Student: The target is pyridoxamine 5'-phosphate oxidase from Planctomycetota.

Target sequence: MAKLPEEVKSAIEKQDVIPVATSDQDCMPNVVYIAYLKVMDDETILIADNYLDKTRKNILSNGNISFVVHDDDKGSYQIKGKAQRFTEGEMFEEVKKWVSDKLPKEAAVVMKVEKVYNGAKWIS

Starting minibinder: MREELERELAEADEELSYLRARLAASSDPEAREFYRSGIRETIVIRALLVSQLTGEPPEFAAQP

Tutor: Every structure and outcome here is computed, with no laboratory measurement behind it.

Student: What does D28S+V44G+L48Y+F60S do to the binder?

Tutor: Asp28 has no steady target contact. On the second helix, Val44 sits against the target's Tyr36, Asn50, Tyr51 and Leu103, and Leu48 against Tyr51 and Pro104. Phe60, in the tail loop, touches target Val32. Predicted affinity decreases, so the starting design remains the template. Tyr48 keeps only target Tyr51, Ser60 loses its contact, and Gly44 hardly reaches the target, probably leaving a hydrophobic gap.

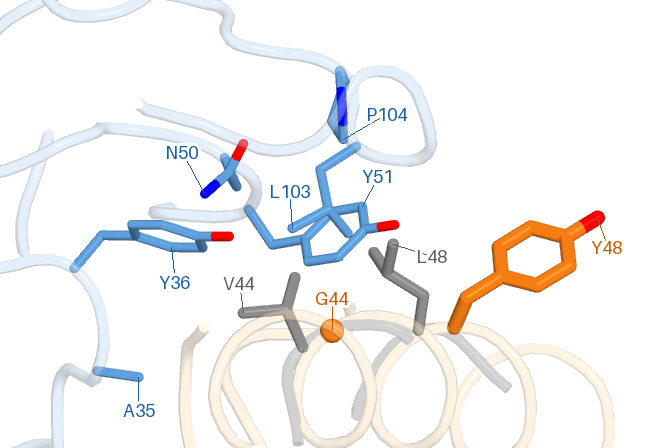
V44G and L48Y near target Tyr36, Tyr51 and Leu103, with old side chains gray, new ones orange and target residues blue. In every panel, a dashed line is a polar contact in that particular model; the text counts only contacts that most of the models share.

Student: What about S37D+I43V+I45A+E59D?

Tutor: Ser37 grazes target Tyr36, Ile43 rests on Val17, and Ile45 brushes Lys102 and Leu103. In the tail, Glu59 hydrogen-bonds to target Asn30, Thr55 and the backbone from Asp53 to Thr55. The variant badly underperforms in silico, with no reliable placement on the target. Aspartate may be too short for that network, though the other mutations could contribute.

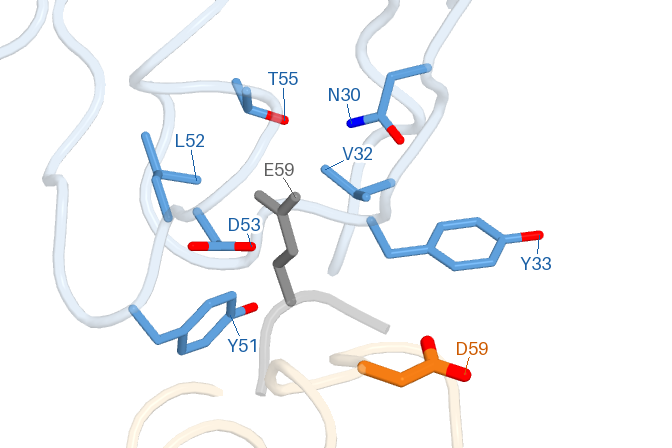
E59D overlaid on the earlier pose, near target Asn30, Asp53 and Thr55.

Student: And R36N+E41I?

Tutor: Both are on the second helix. Arg36 forms a salt bridge with target Asp16 and a hydrogen bond to the Lys14 backbone. Glu41 hydrogen-bonds to target Ser100 and, through its backbone, to Tyr36. Predicted affinity decreases sharply, and the binding mode becomes uncertain. Asparagine lacks arginine's reach and charge, and isoleucine's side chain cannot hydrogen-bond, so either could be responsible.

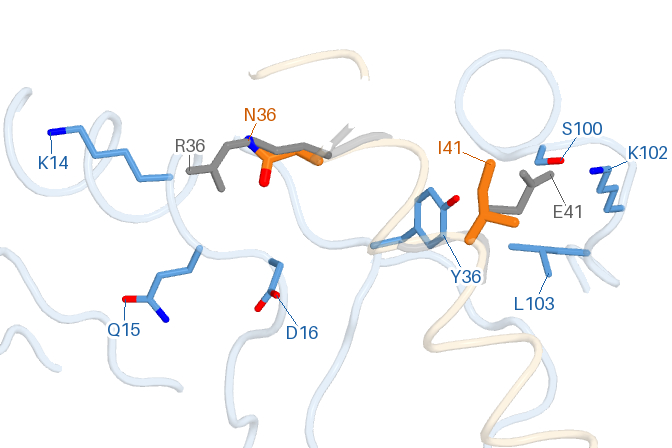
R36N and E41I beside target Lys14, Asp16 and Ser100.

Student: How does R36D+E41I+L48V+P57Y fare?

Tutor: It replaces the same two polar residues, along with Leu48, by target Tyr51 and Pro104, and the tail's Pro57, against target Asp53. This is predicted to weaken binding greatly, leaving no dependable complex. Besides the likely loss of hydrogen bonds, Asp36 could repel the target's Asp16.

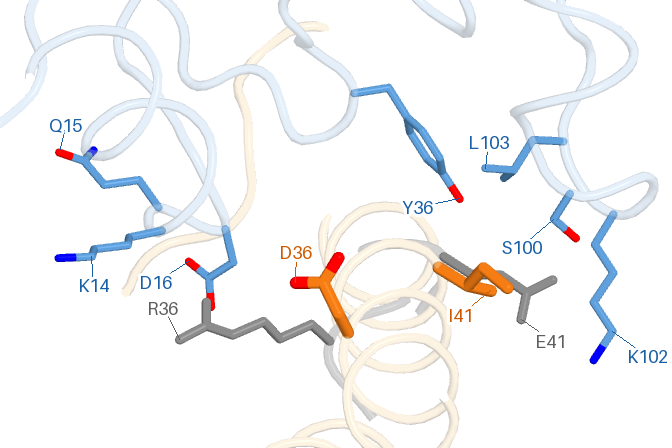
R36D and E41I near target Lys14, Asp16 and Ser100.

Student: What happens with P57K+P58L?

Tutor: These tail prolines lie against the target's Asp53 and Tyr51, respectively. The pair underperforms in silico, and its position on the target is unclear. Proline restricts the backbone, so the two may hold neighbouring Glu59 ready for its hydrogen bonds.

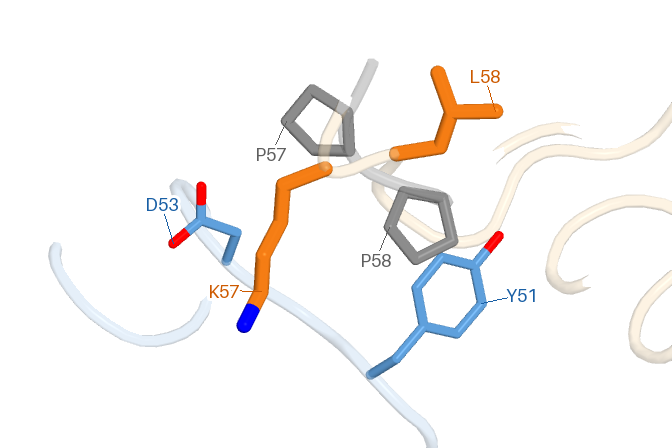
P57K and P58L beside target Tyr51 and Asp53.

Student: What about E33A+A62I?

Tutor: Glu33, on the second helix, has no lasting contact, and the tail's Ala62 only skims target Tyr33 and Tyr51. Predicted affinity increases, and this becomes the template. Ala33 stays uninvolved, while Ile62 settles against target Val17, Tyr33 and Tyr51, plausibly covering more hydrophobic surface. Elsewhere, binder Arg20 takes over the salt bridge to target Asp16 from Arg36, and Arg40 gains a hydrogen bond to the target's Glu13 backbone.

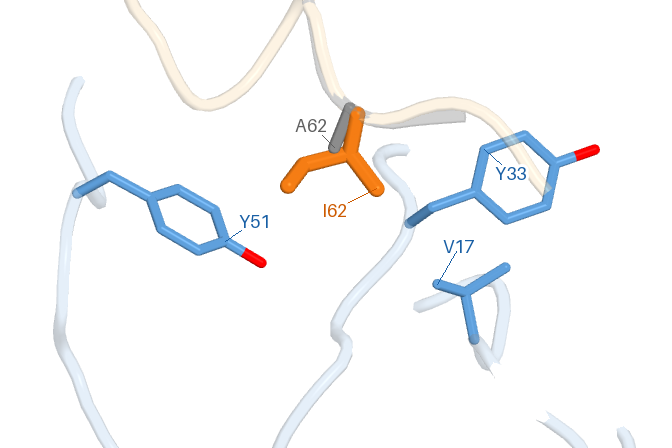
A62I with target Val17, Tyr33 and Tyr51.

Student: And R40G+I43L?

Tutor: Arg40 hydrogen-bonds to the backbone of target Glu13 and Gln15 and lies along Asp16, Ala35 and Tyr36. Ile43 meets target Val17. The pair is predicted to weaken binding severely, with no trustworthy arrangement of the chains. Glycine gives up those side-chain bonds and may loosen the helix; leucine's share is unknown.

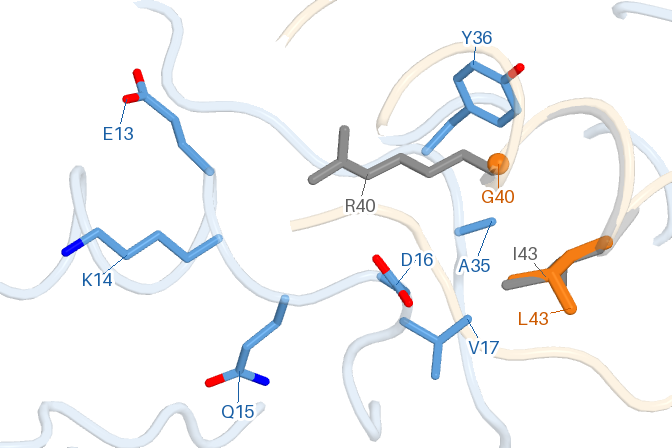
R40G and I43L superimposed on the earlier pose, near target Glu13, Gln15 and Val17.

Student: What does E59A+I62A do?

Tutor: Glu59 holds the hydrogen bonds around target Asn30 and Thr55, and Ile62 covers Val17, Tyr33 and Tyr51. Predicted affinity decreases steeply, and the binder has no clear placement. The starting design docks with Ala62, so losing Glu59 is the likelier cause.

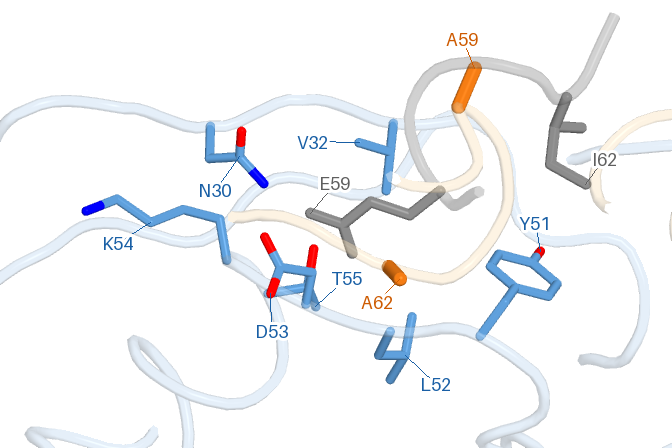
E59A and I62A laid onto the earlier pose, with target Asn30, Tyr51 and Thr55.

Student: How about R20F+R40H+I43F+L48M?

Tutor: Arg20, on the first helix, pairs with target Asp16. Arg40 binds the backbone of target Glu13 and Gln15, Ile43 touches Val17, and Leu48 now touches only Pro104. This heavily underperforms in silico, without a credible docked structure. Losing two arginines near the target's acidic Asp16 probably hurts, and phenylalanine may crowd its Val17.

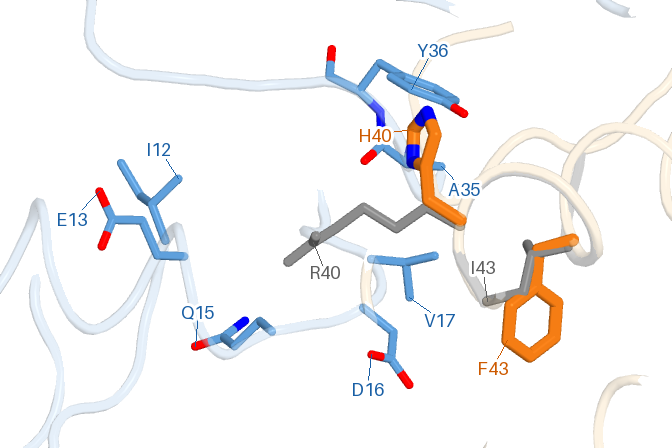
R40H and I43F overlaid on the earlier pose, near target Glu13, Asp16 and Val17.

Student: And I39E+I43E?

Tutor: These isoleucines, a helical turn apart, lean on target Asp16 and Val17, respectively. Predicted affinity decreases greatly, and no binding mode is reliable. Two negative charges would suit neither an aspartate nor a hydrophobic valine, which likely explains it.

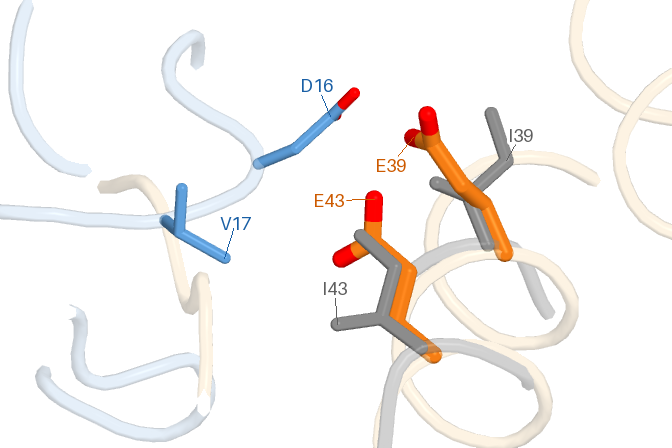
I39E and I43E superimposed on the earlier pose, beside target Asp16 and Val17.

Student: What comes of S37A+L48A?

Tutor: Ser37 has a glancing contact with target Tyr36, and Leu48 rests on Pro104. The pair is predicted to strengthen binding and joins the template. Ala37 still grazes target Tyr36, Ala48 meets Tyr51, and binder Ile45 now lies against Lys102, although Arg40 loses target Tyr36 and Ile62 loses Tyr51. Alanine favors helices, and a smaller residue at 48 may let this helix seat better, but neither mutation is tested alone.

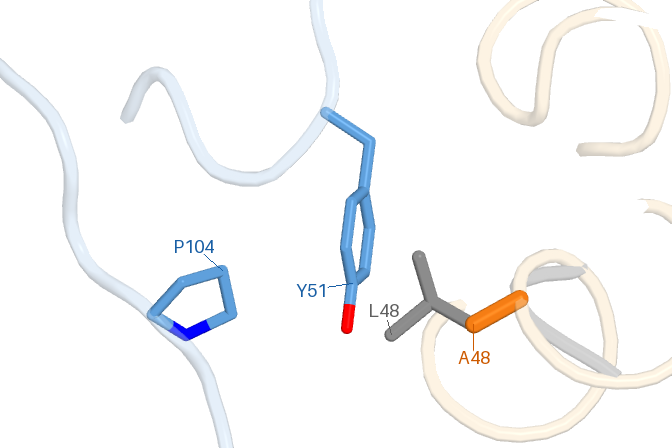
L48A with target Tyr51 and Pro104.

Student: What about V44L+I45W+A48Y+P64K?

Tutor: Val44 nestles among target Tyr36, Tyr51 and Leu103, Ile45 touches Lys102, and Ala48 touches Tyr51. Terminal Pro64 covers target Val17 and Tyr33. In silico, this underperforms by a wide margin and has no convincing placement. Three larger side chains may push the helix away, while lysine could suit Pro64's hydrophobic site poorly.

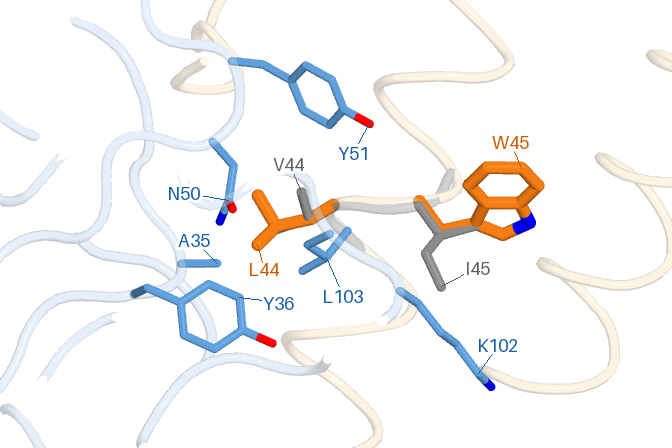
V44L and I45W laid onto the earlier pose, near target Tyr36, Tyr51 and Lys102.

Student: And E14A+S17R+V50I+F60D?

Tutor: Glu14 and Ser17 are on the first helix, Val50 on the second, and Phe60 in the tail. None holds a steady target contact in this template. The variant outperforms it in silico and replaces it. Asp60 forms a salt bridge with target Lys54, plausibly securing the tail beside Glu59. The other three still make no contact, but could help indirectly.

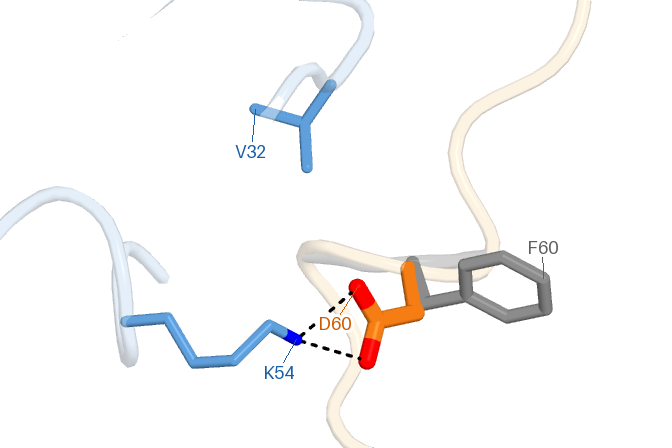
F60D with target Val32 and Lys54.

Student: What does V44G+A48F do?

Tutor: Val44 contacts target Tyr36, Tyr51 and Leu103, and Ala48 shares Tyr51. Predicted affinity decreases sharply. Phe48 reaches target Tyr51, Leu103 and Pro104, but Gly44 scarcely touches anything, and binder Pro64 loses target Val17. As in the first round, an aromatic ring at 48 apparently cannot make up for removing valine, and may itself interfere.

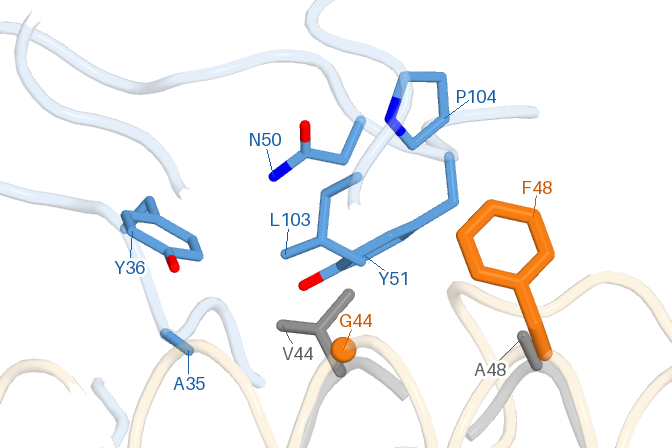
V44G and A48F among target Tyr36, Tyr51, Leu103 and Pro104.

Student: How does A48M+P64A fare?

Tutor: Ala48 sits against target Tyr51, and Pro64 against Val17 and Tyr33. The pair is predicted to weaken binding substantially. Met48 contacts target Pro104 instead, Ala64 retains only Tyr33, and binder Ile45 loses target Lys102. This resembles the arrangement with Leu48, so bulk may shift the helix, while the tail's tip covers less hydrophobic surface.

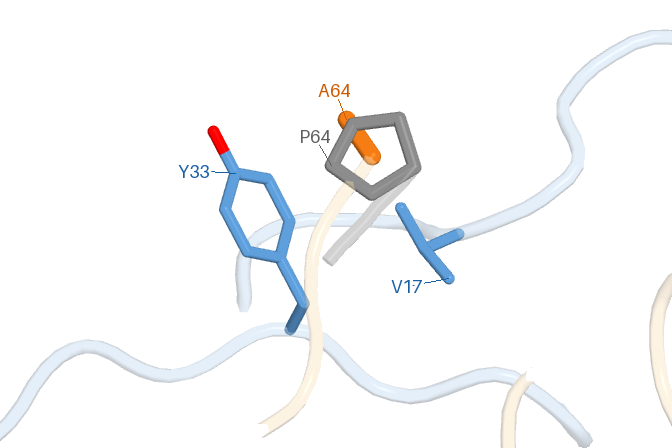
P64A beside target Val17 and Tyr33.

Student: What about E41Q+E59K?

Tutor: Glu41 hydrogen-bonds to target Ser100, and Glu59 to Asn30, Thr55 and the nearby backbone. The variant underperforms severely in silico, with its docking unresolved. Glutamine can still hydrogen-bond, but lysine cannot accept bonds from backbone NH groups as a carboxylate does, making E59K the stronger suspect.

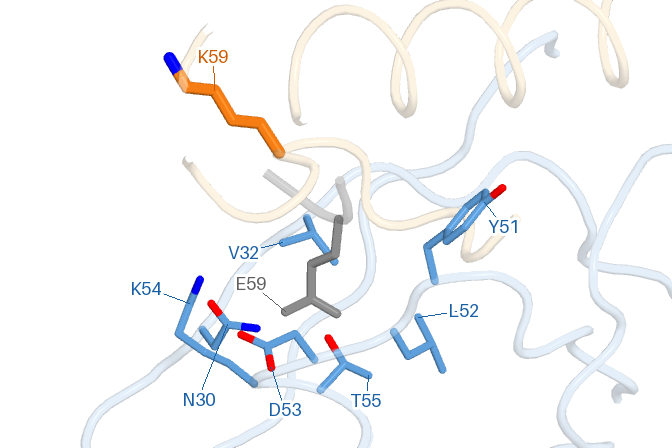
E59K overlaid on the earlier pose, near target Asn30, Lys54 and Thr55.

Student: And R20H+R40Q+E41R+E59H?

Tutor: Arg20 pairs with target Asp16, Arg40 binds the Glu13 and Gln15 backbone, Glu41 binds Ser100, and Glu59 binds around Thr55. Predicted affinity decreases greatly, and no placement is dependable. Four charged anchors change at once, probably disrupting several polar contacts, so none can be singled out.

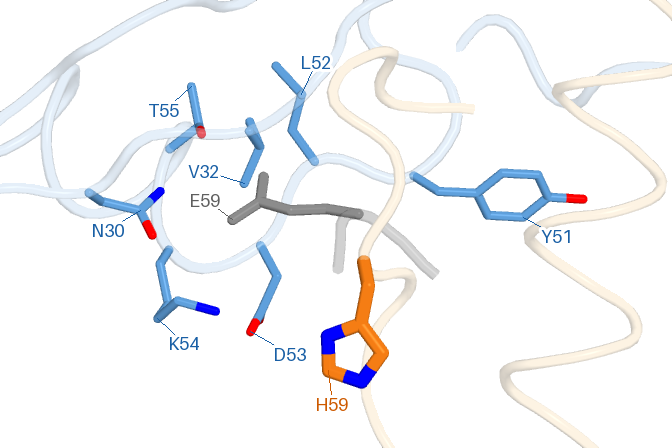
E59H superimposed on the earlier pose, near target Asn30, Lys54 and Thr55.

Student: Which design is best overall?

Tutor: The template from round thirteen, carrying E14A+S17R+E33A+S37A+L48A+V50I+F60D+A62I. It far outperforms the start in silico, and its interface is predicted with confidence.

Best design: MREELERELAEADAELRYLRARLAASSDPEARAFYRAGIRETIVIRAALISQLTGEPPEDAIQP

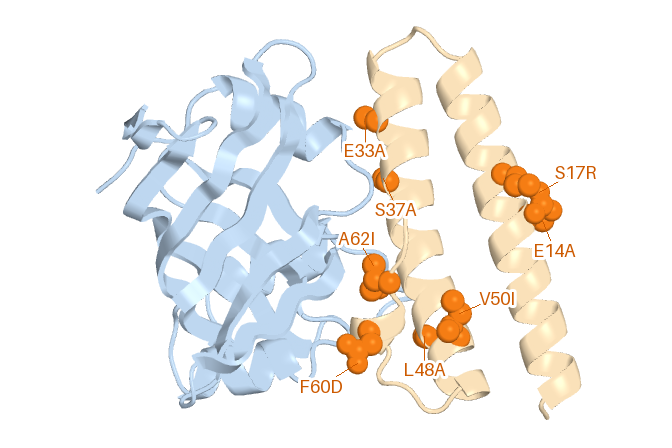
The whole final complex, with the target pale blue, the binder pale orange and side chains that differ from the start as orange spheres.

Student: What does this target want from a binder?

Tutor: The predictions favor an interface carried by the second helix and the tail, though mutations always come in groups, so individual roles are inferred.

On the helix, they favor arginines at 36 and 40 for the target's backbone from Glu13 to Gln15, supported by the first helix's Arg20 at target Asp16, and Glu41 for target Ser100. Isoleucines at 39 and 43 cover target Asp16 and Val17, and Ile45 meets Lys102. Target Tyr36, Tyr51 and Leu103 suit a compact hydrophobic valine at 44, with a small alanine nearby at 48.

In the tail, they favor prolines at 57 and 58, glutamate at 59 for the hydrogen bonds around target Asn30 and Thr55, and aspartate at 60 for target Lys54. Hydrophobic Ile62 and Pro64 cover target Tyr33, with Pro64 also reaching Val17.

They argue against replacing Glu59, stripping the arginines, placing acids near target Asp16, putting glycine at 44, or crowding positions 44, 45 and 48 with larger side chains.